# A helical minibinder on a DUF1330 domain, residue by residue

The target is a DUF1330 domain-containing protein from Mycobacteriaceae, and the sequence shown may be only one domain of it. The binder is an 86-residue helical minibinder. Everything below, structures and outcomes alike, was computed from predicted complexes, not measured at the bench.

Target sequence: MTELPDISGALNDFPADAPVQMVNLLKFKEPDGLDSYLQYGAGVAPLLERAGAKVRYGGSMPAVLLGEEAKPWWDVILIVEYPTPAAFLEMVTSEEYAAVHVHRAAALERGELIATSNWPLTA

Starting binder: GREELIRLAIEALEDLIETRRDIGDRRAAAFAERVLSHFKKKKNIPSAIWYLKLQLGLLSDVDTPSKRRFKRALERLVRAYERSQQ

Predicted starting complex, target first:
């Protein structure tokens, strides 16, 4: 259940012909949210492959070393790169995605999906 | 059969846990232990395969005996699962 105008509008400022990195910050519901998220993962995997998406990083059980908060609110980070913003939009607006998204919605106490682009770093 | 798939999935998850411990990533090992615990209750094979494939990709730069065992165990699980779907 994605609201297309909100997502599409936010992506208009990203280069149309360049990769976009989607940061997923995820907190799972107790007791079975993790299981629901794994079901979503299995269901979404072929859609990610079709879209040309790649998981670039996954991390779990974060600790705050410097910051205002005593603990991060999230359990897991996943960074997924799509080849273009259009590839992402095509996937998330598909009927196939809607069918698996129910598992993601059931999994999460809190989730954020944040788009970023590469920050070119030089020595 | 299904009993073989469950055994292979547990073996692959245990090899993943050992791999994370061997490289000193205790937090990732602890998370993988949570996944194993949920798998023993739910026995959802496609979910386990997805997670294991994700973890293998994240370990692409690791080359240890435990990682190689993990990779082989996952390959056996995937092959067995694909045969069961025919």
């Amino acid at each position: 259940m994605t609201e297309l105008p909100d997502i599409s509008g936010a992506l208009n400022d990203f280069p149309a012909d360049a990769p976009v990195q989607m940061v997923n910050l995820l907190k799972f519901k107790e007791p079975d949210g993790l299981d629901s998220y794994l079901q979503y993962g299995a269901g979404v995997a072929p859609l990610l492959e079709r879209a040309g998406a790649k998981v670039r990083y996954g991390g779990s059980m974060p600790a705050v070393l410097l910051g205002e908060e005593a603990k991060p609110w999230w359990d897991v980070i996943l960074i997924v790169e799509y080849p273009t913003p259009a590839a992402f939009l095509e996937m998330v607006t598909s009927e196939e995605y809607a069918a698996v998204h129910v598992h993601r919605a059931a999994a999460l106490e809190r989730g954020e999906l944040i788009a970023t682009s590469n920050w070119p770093l030089t020595a | 059969g299904r009993e073989e798939l469950i055994r292979l999935a547990i073996e692959a998850l245990e090899d993943l846990i050992e791999t994370r411990r061997d490289i000193g990533d205790r937090r990732a090992a602890a998370f993988a232990e949570r996944v194993l615990s949920h798998f023993k209750k739910k026995k959802n094979i496609p979910s386990a395969i997805w997670y294991l494939k994700l973890q293998l990709g994240l370990l692409s730069d690791v080359d240890t005996p435990s990682k190689r065992r993990f990779k082989r165990a996952l390959e056996r699980l995937v092959r067995a699962y694909e045969r069961s779907q025919q």

## How the starting design sits

Helices 2 and 3 of the binder do the touching. On helix 2, Arg27 and Phe31 face the target's Met61 region, where Phe31 is buried among Phe28, Leu34, Ser60, Met61 and Val76. Further along, Arg34 packs against target Leu34, and Lys42 makes a salt bridge with target Asp32. On helix 3, Ser47, Trp50 and Tyr51 lie along the target helix that carries Leu38, Gly41 and Ala42, while Leu54 and Leu58 reach the strand residues Val55, Tyr57 and Gly58.

Each round below tried one or two substitutions on the best design so far, which I'll call the baseline. A change was carried forward only if the prediction improved; otherwise the next round returned to the same baseline.

## Helix 2 beside target Met61

The first round tested R27S. In the starting design, binder Arg27 lay against target Met61 and its side chain hydrogen-bonded to that residue's backbone. The substitution was predicted to be damaging, so the baseline stayed put. The model no longer placed the binder reliably, which means no new contacts for Ser27 can be read. A likely reason is size: serine is much shorter than arginine and probably could not cover Met61 as well.

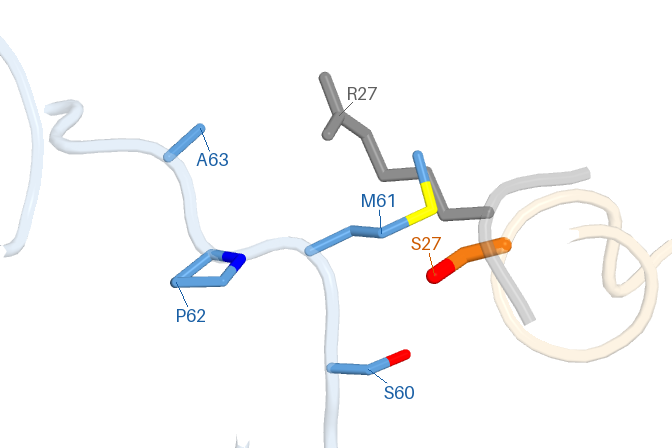
Close-up of R27S, with the old side chain in gray, the new one in orange and target residues Ser60, Met61, Pro62 and Ala63 in blue. The close-ups each come from a single predicted structure, whose polar contacts are dashed; a bond that most other predictions lack is treated as absent in the text.

Next came F31Y, one helical turn further along. Phe31 was the most buried contact residue on helix 2, touching target Phe28, Leu34, Ser60, Met61 and Val76. With tyrosine there, the modelled interaction got weaker, and the substitution was dropped. Again the binding position became uncertain, so Tyr31's own contacts are unknown. Tyrosine keeps the aromatic ring but adds a polar hydroxyl, which may be poorly suited to a mostly nonpolar pocket.

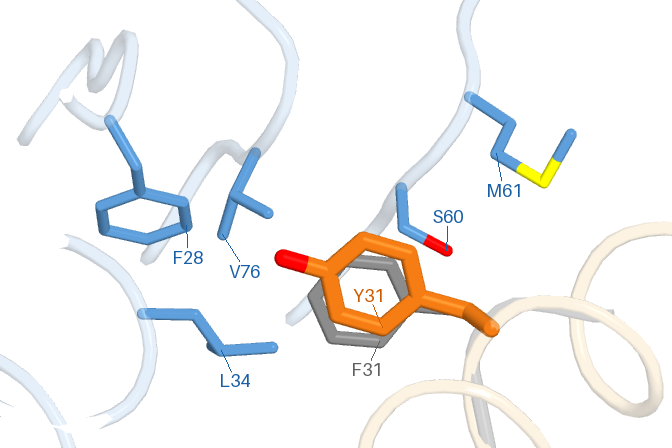
Close-up of F31Y beside target residues Phe28, Leu34, Ser60, Met61 and Val76.

The third round went back to position 27 with R27E, replacing the same Arg27 that packed on Met61 and bonded to its backbone. This one was strongly disfavored by the calculation, and Arg27 was retained. No dependable placement came out of the prediction. Glutamate is shorter than arginine and reverses its charge, so both the reach and the electrostatics changed; either could have contributed.

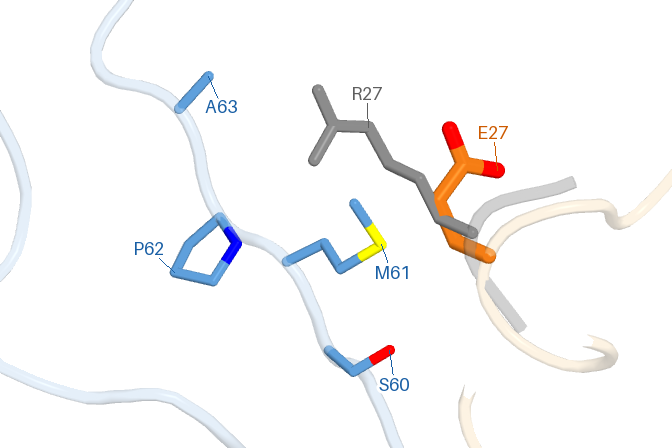
Close-up of R27E beside target residues Ser60, Met61, Pro62 and Ala63.

## Helix 3: Leu54, Gln55 and Ser47

L54F moved the focus to helix 3, where binder Leu54 packed on target Val55. The substitution was predicted to be highly damaging and was not kept. The model lost confidence in how the two proteins meet, leaving nothing to say about where Phe54 would go. Phenylalanine is nonpolar like leucine, so polarity is not the obvious problem; the bulkier ring may simply not have fitted.

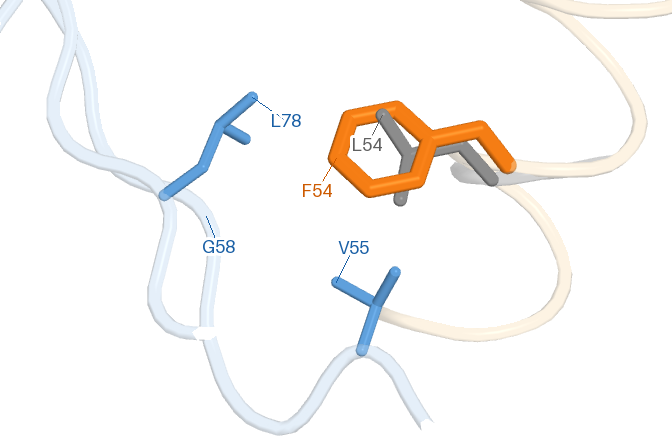
Close-up of L54F beside target residues Val55, Gly58 and Leu78.

Q55M changed the neighboring residue. Gln55 had no steady contact with the target. The swap was predicted to be tolerated, with essentially no change, and the baseline kept its glutamine. Met55 made no steady contact either, which fits the flat result: a side chain that does not reach the target has little direct influence on it.

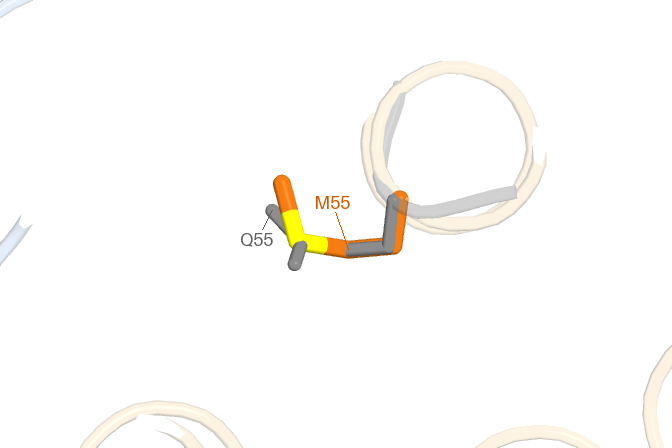
Close-up of Q55M, where no target residue is close enough to be drawn.

The next round combined two substitutions, A30E/S47F. Ala30, on helix 2, only grazed target Met61. Ser47, at the start of helix 3, packed on target Leu38 and used its side chain to hydrogen-bond to the backbone of Gln39. Together the changes were predicted to be severely damaging, and neither was adopted. The complex could not be placed with confidence. Glutamate brought a charge close to Met61, and phenylalanine put a large ring where a small residue had been; the round cannot say which mattered more.

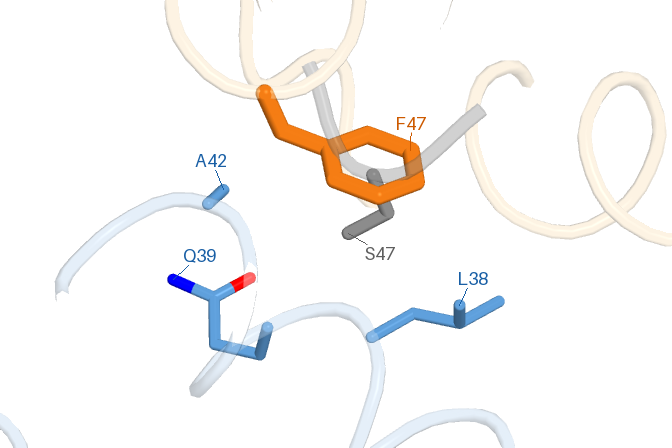
Close-up of S47F from the A30E/S47F round, beside target residues Leu38, Gln39 and Ala42.

## The Phe31 pocket and its surroundings

F31I returned to the pocket formed by target Phe28, Leu34, Ser60, Met61 and Val76, this time replacing the aromatic ring with a branched aliphatic chain. The modelled interaction got much weaker, and Phe31 remained. No trustworthy pose was available to show what Ile31 would touch. Isoleucine is still nonpolar, so the loss probably reflects its smaller size and the missing ring.

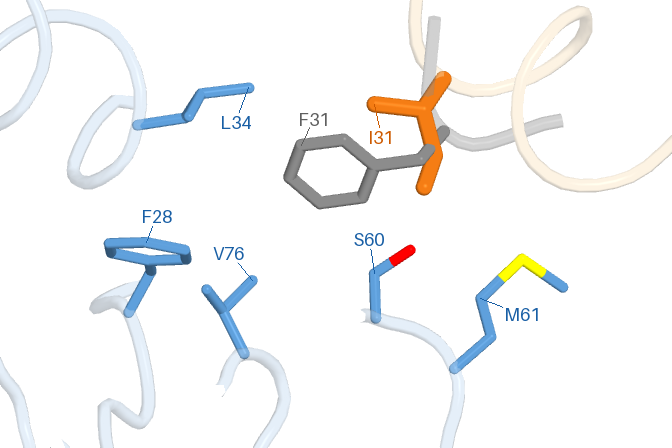
Close-up of F31I beside target residues Phe28, Leu34, Ser60, Met61 and Val76.

A28F/Y51Q paired one change on each helix. Ala28 made only a marginal contact with target Ser60, while Tyr51 packed on target Leu38. The pair was strongly disfavored by the calculation, so both original residues stayed. The predicted binding position was unreliable. The phenylalanine may have been too large for a spot held by alanine, and glutamine gives up an aromatic surface against Leu38, but the two effects were never separated.

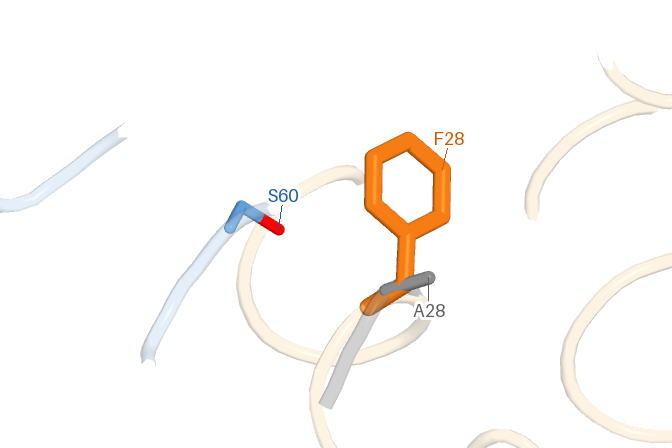
Close-up of A28F from the A28F/Y51Q round, with the variant laid onto the earlier design's pose beside target residue Ser60.

F31L tried the pocket with leucine, in place of the phenylalanine that touched Phe28, Leu34, Ser60, Met61 and Val76. It too was predicted to be damaging, though less drastically than isoleucine, and the baseline did not change. Leu31 had no confidently modelled contacts. As with isoleucine, a nonpolar side chain without the aromatic ring probably filled the pocket less completely.

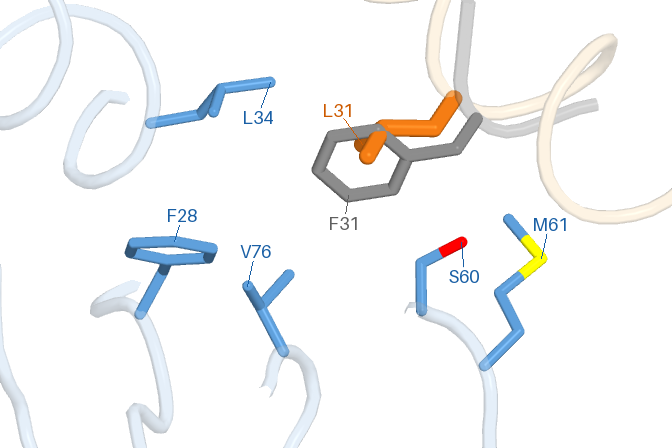
Close-up of F31L beside target residues Phe28, Leu34, Ser60, Met61 and Val76.

R27M/L54E altered two contact residues at once: Arg27, with its packing and hydrogen bond at target Met61, and Leu54, which packed on target Val55. The calculation disfavored the pair by a wide margin, and it was set aside. Neither new side chain could be placed reliably. Methionine cannot replace arginine's charge or its hydrogen bond, and glutamate puts a charge against nonpolar Val55. How the loss divides between them is unknown.

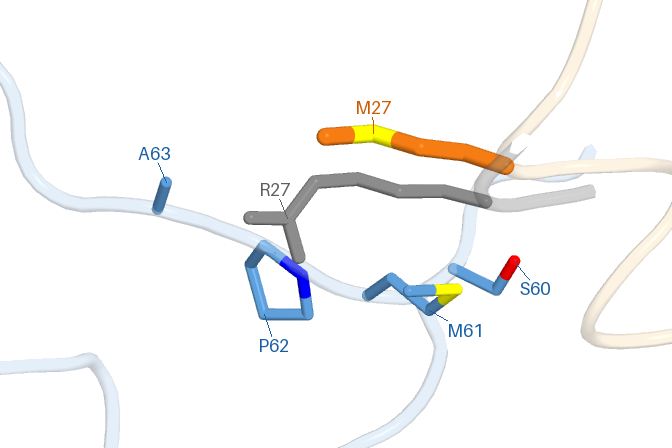
Close-up of R27M from the R27M/L54E round, beside target residues Ser60, Met61, Pro62 and Ala63.

With F31E, a charged residue took the place of Phe31 among target Phe28, Leu34, Ser60, Met61 and Val76. It was predicted to be very damaging, and phenylalanine was kept once more. The prediction gave no settled arrangement from which to read contacts. The simplest explanation is that a negative charge is a poor match for a largely nonpolar pocket.

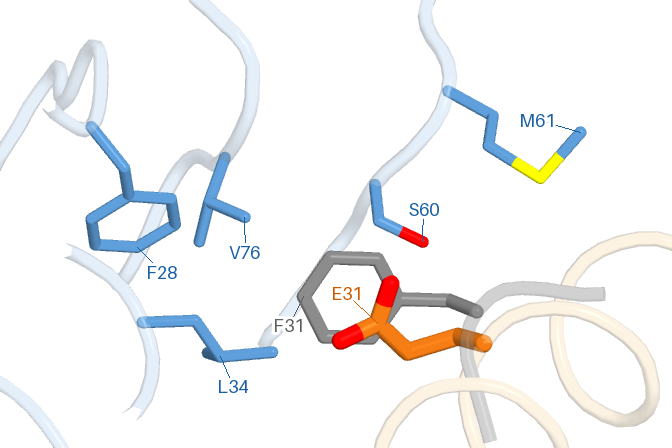
Close-up of F31E beside target residues Phe28, Leu34, Ser60, Met61 and Val76.

## The far end of helix 2 and the start of helix 3

H38V changed a helix 2 residue at the edge of the contact area. Binder His38 brushed target Pro31, Asp32, Leu34 and Asp35 without settling firmly on any of them. The substitution was predicted to be advantageous, and H38V became part of the baseline. Val38 packed on target Leu34 and Asp35. A compact nonpolar side chain probably suits Leu34 better than the more polar histidine did, although Asp35 is no natural partner for valine.

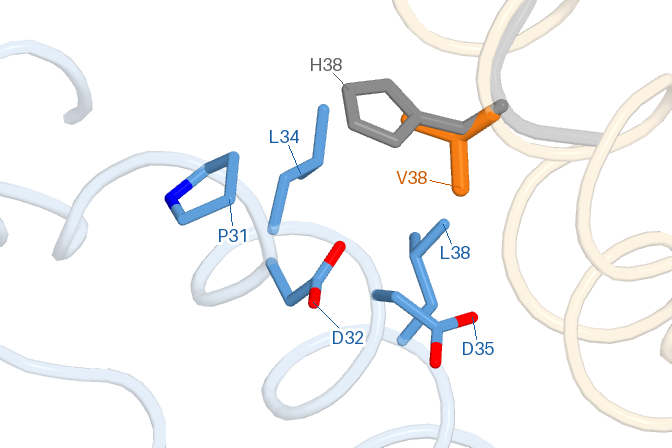
Close-up of H38V beside target residues Pro31, Asp32, Leu34, Asp35 and Leu38.

S47G was then tested on the design carrying H38V. In that baseline, Ser47 packed on target Leu38. The modelled interaction got stronger, so S47G was carried forward as well. Gly47 itself touched Leu38 and Ala42 only lightly. Elsewhere on the binder, Lys42 now packed on target Asp32 and Asn44 hydrogen-bonded to target Asp35. The gain therefore seems to come from these neighbors, perhaps because removing the side chain let the two chains settle differently; the contacts alone do not prove it.

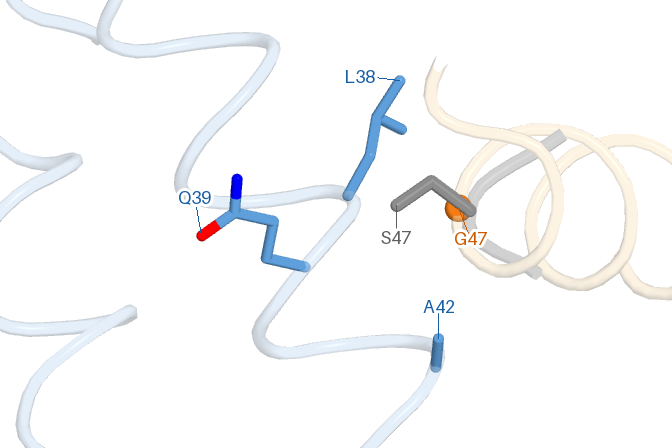
Close-up of S47G beside target residues Leu38, Gln39 and Ala42.

## Trp50, Leu58 and the edges of the interface

W50F addressed the largest side chain on helix 3. Trp50 packed on target Tyr37, Leu38, Gly41 and Ala42, and its side chain hydrogen-bonded to the backbone of Gly41. The result was neutral: the calculation neither favored nor disfavored the change, and Trp50 stayed in the baseline. Phe50 still packed on Leu38, Gly41 and Ala42, but the Tyr37 contact and the hydrogen bond were gone, as was Phe31's contact with target Phe28. The aromatic packing that remained may have been enough to offset those losses.

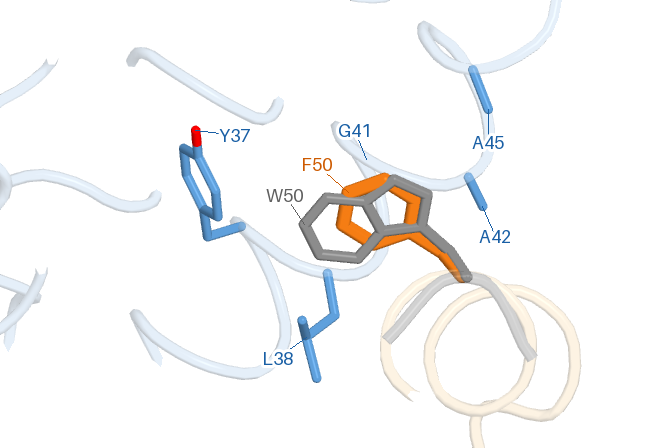
Close-up of W50F beside target residues Tyr37, Leu38, Gly41, Ala42 and Ala45.

K67R was a change on helix 4, away from the interface. Lys67 had no steady target contact. The substitution was predicted to be tolerated, with no meaningful shift, and it was not carried forward. Arg67 made no steady contact either. It also kept the positive charge, so little difference was to be expected.

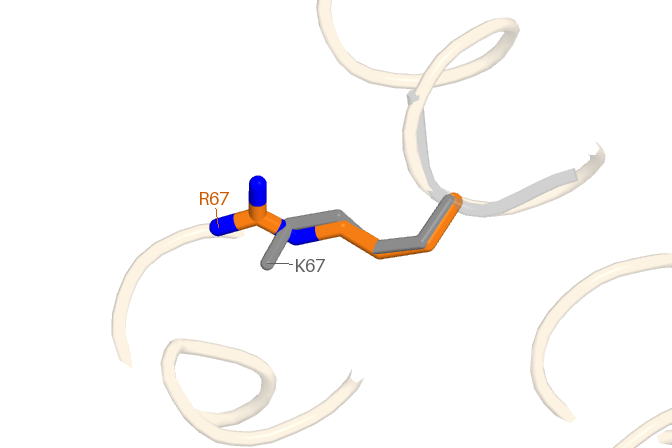
Close-up of K67R, where no target residue is close enough to be drawn.

L58I tested the far end of helix 3, where Leu58 packed on target Tyr57 and Gly58. The substitution was disfavored by the calculation, and leucine was retained. Ile58 still packed on Gly58 but no longer on Tyr57. The two side chains are equally nonpolar and differ mainly in shape, so the lost Tyr57 contact is the likeliest explanation.

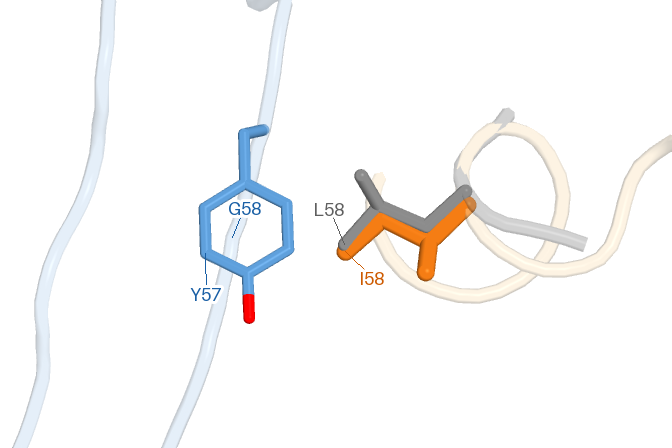
Close-up of L58I beside target residues Tyr57 and Gly58.

R34L/W50F combined a new helix 2 change with the phenylalanine already seen at position 50. Arg34 made a salt bridge with target Glu30 and packed on target Leu34; Trp50 had the contacts described above. The pair was predicted to be advantageous, and both substitutions joined the baseline. The binder's new Leu34 kept its packing on target Leu34 while giving up the salt bridge. Phe50 again held Leu38, Gly41 and Ala42, and Asn44 now packed on target Asp35, though Phe31 lost its contact with target Phe28. Since W50F alone had been neutral, R34L may account for much of the gain through nonpolar packing, but it was never tested by itself.

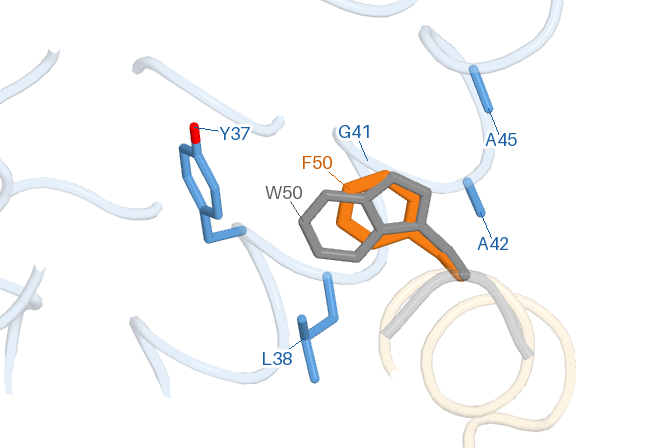
Close-up of W50F from the R34L/W50F round, beside target residues Tyr37, Leu38, Gly41, Ala42 and Ala45.

## The design that came out on top

That last baseline was the best overall. It carries R34L, H38V, S47G and W50F, and its modelled interaction is far stronger than that of the starting design, with a confidently predicted interface.

Final binder: GREELIRLAIEALEDLIETRRDIGDRRAAAFAELVLSVFKKKKNIPGAIFYLKLQLGLLSDVDTPSKRRFKRALERLVRAYERSQQ

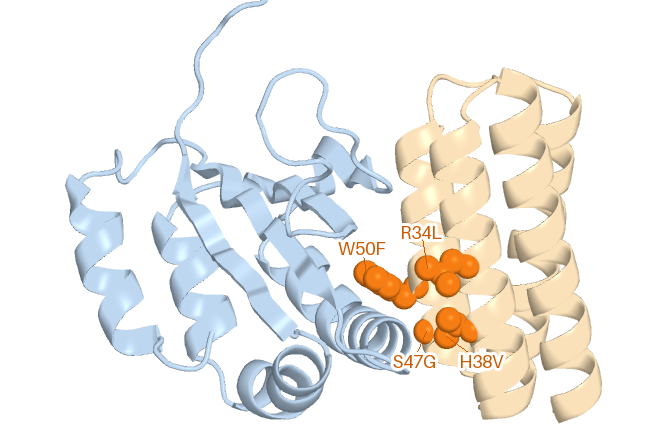
The whole final complex, with the target in pale blue, the binder in pale orange and the side chains that differ from the start as orange spheres.

## What this target wants from a binder

The predictions favor a nonpolar core with charged and polar contacts at its rim. The clearest demand is at binder position 31, which needs phenylalanine for the pocket around target Leu34, Ser60, Met61 and Val76. Tyrosine, leucine, isoleucine and glutamate were all predicted to be worse there. Next to it, position 27 favors arginine, which can both cover Met61 and hydrogen-bond to its backbone. Serine and glutamate each fell short, and methionine fared badly only in company with another change.

Along helix 3, leucine is favored at 54, against target Val55, and at 58, against Tyr57 and Gly58. Even phenylalanine at 54 and isoleucine at 58 were disfavored, so shape seems to matter as well as polarity. Position 50 is more forgiving: it accepts tryptophan or phenylalanine over target Leu38, Gly41 and Ala42. Tyr51 packs on Leu38 in the final model, but its importance remains open because it was only changed alongside Ala28.

At position 47, small is favored. Glycine improved on serine, while phenylalanine appeared only in a poor double substitution. Near target Leu34, valine at 38 was favored over histidine, and leucine at 34 looks promising, though its share of the credit is unproven. Around target Asp32 and Asp35, the final model places Lys41, Lys42 and Asn44. Positive or hydrogen-bonding side chains make chemical sense beside those acids, but none of the three was varied.

What to avoid, on these predictions, is negative charge facing Met61 or the Phe31 pocket, and trimming the side chains that fill it. Changes at positions that never reach the target, such as 55 and 67, offered nothing either way.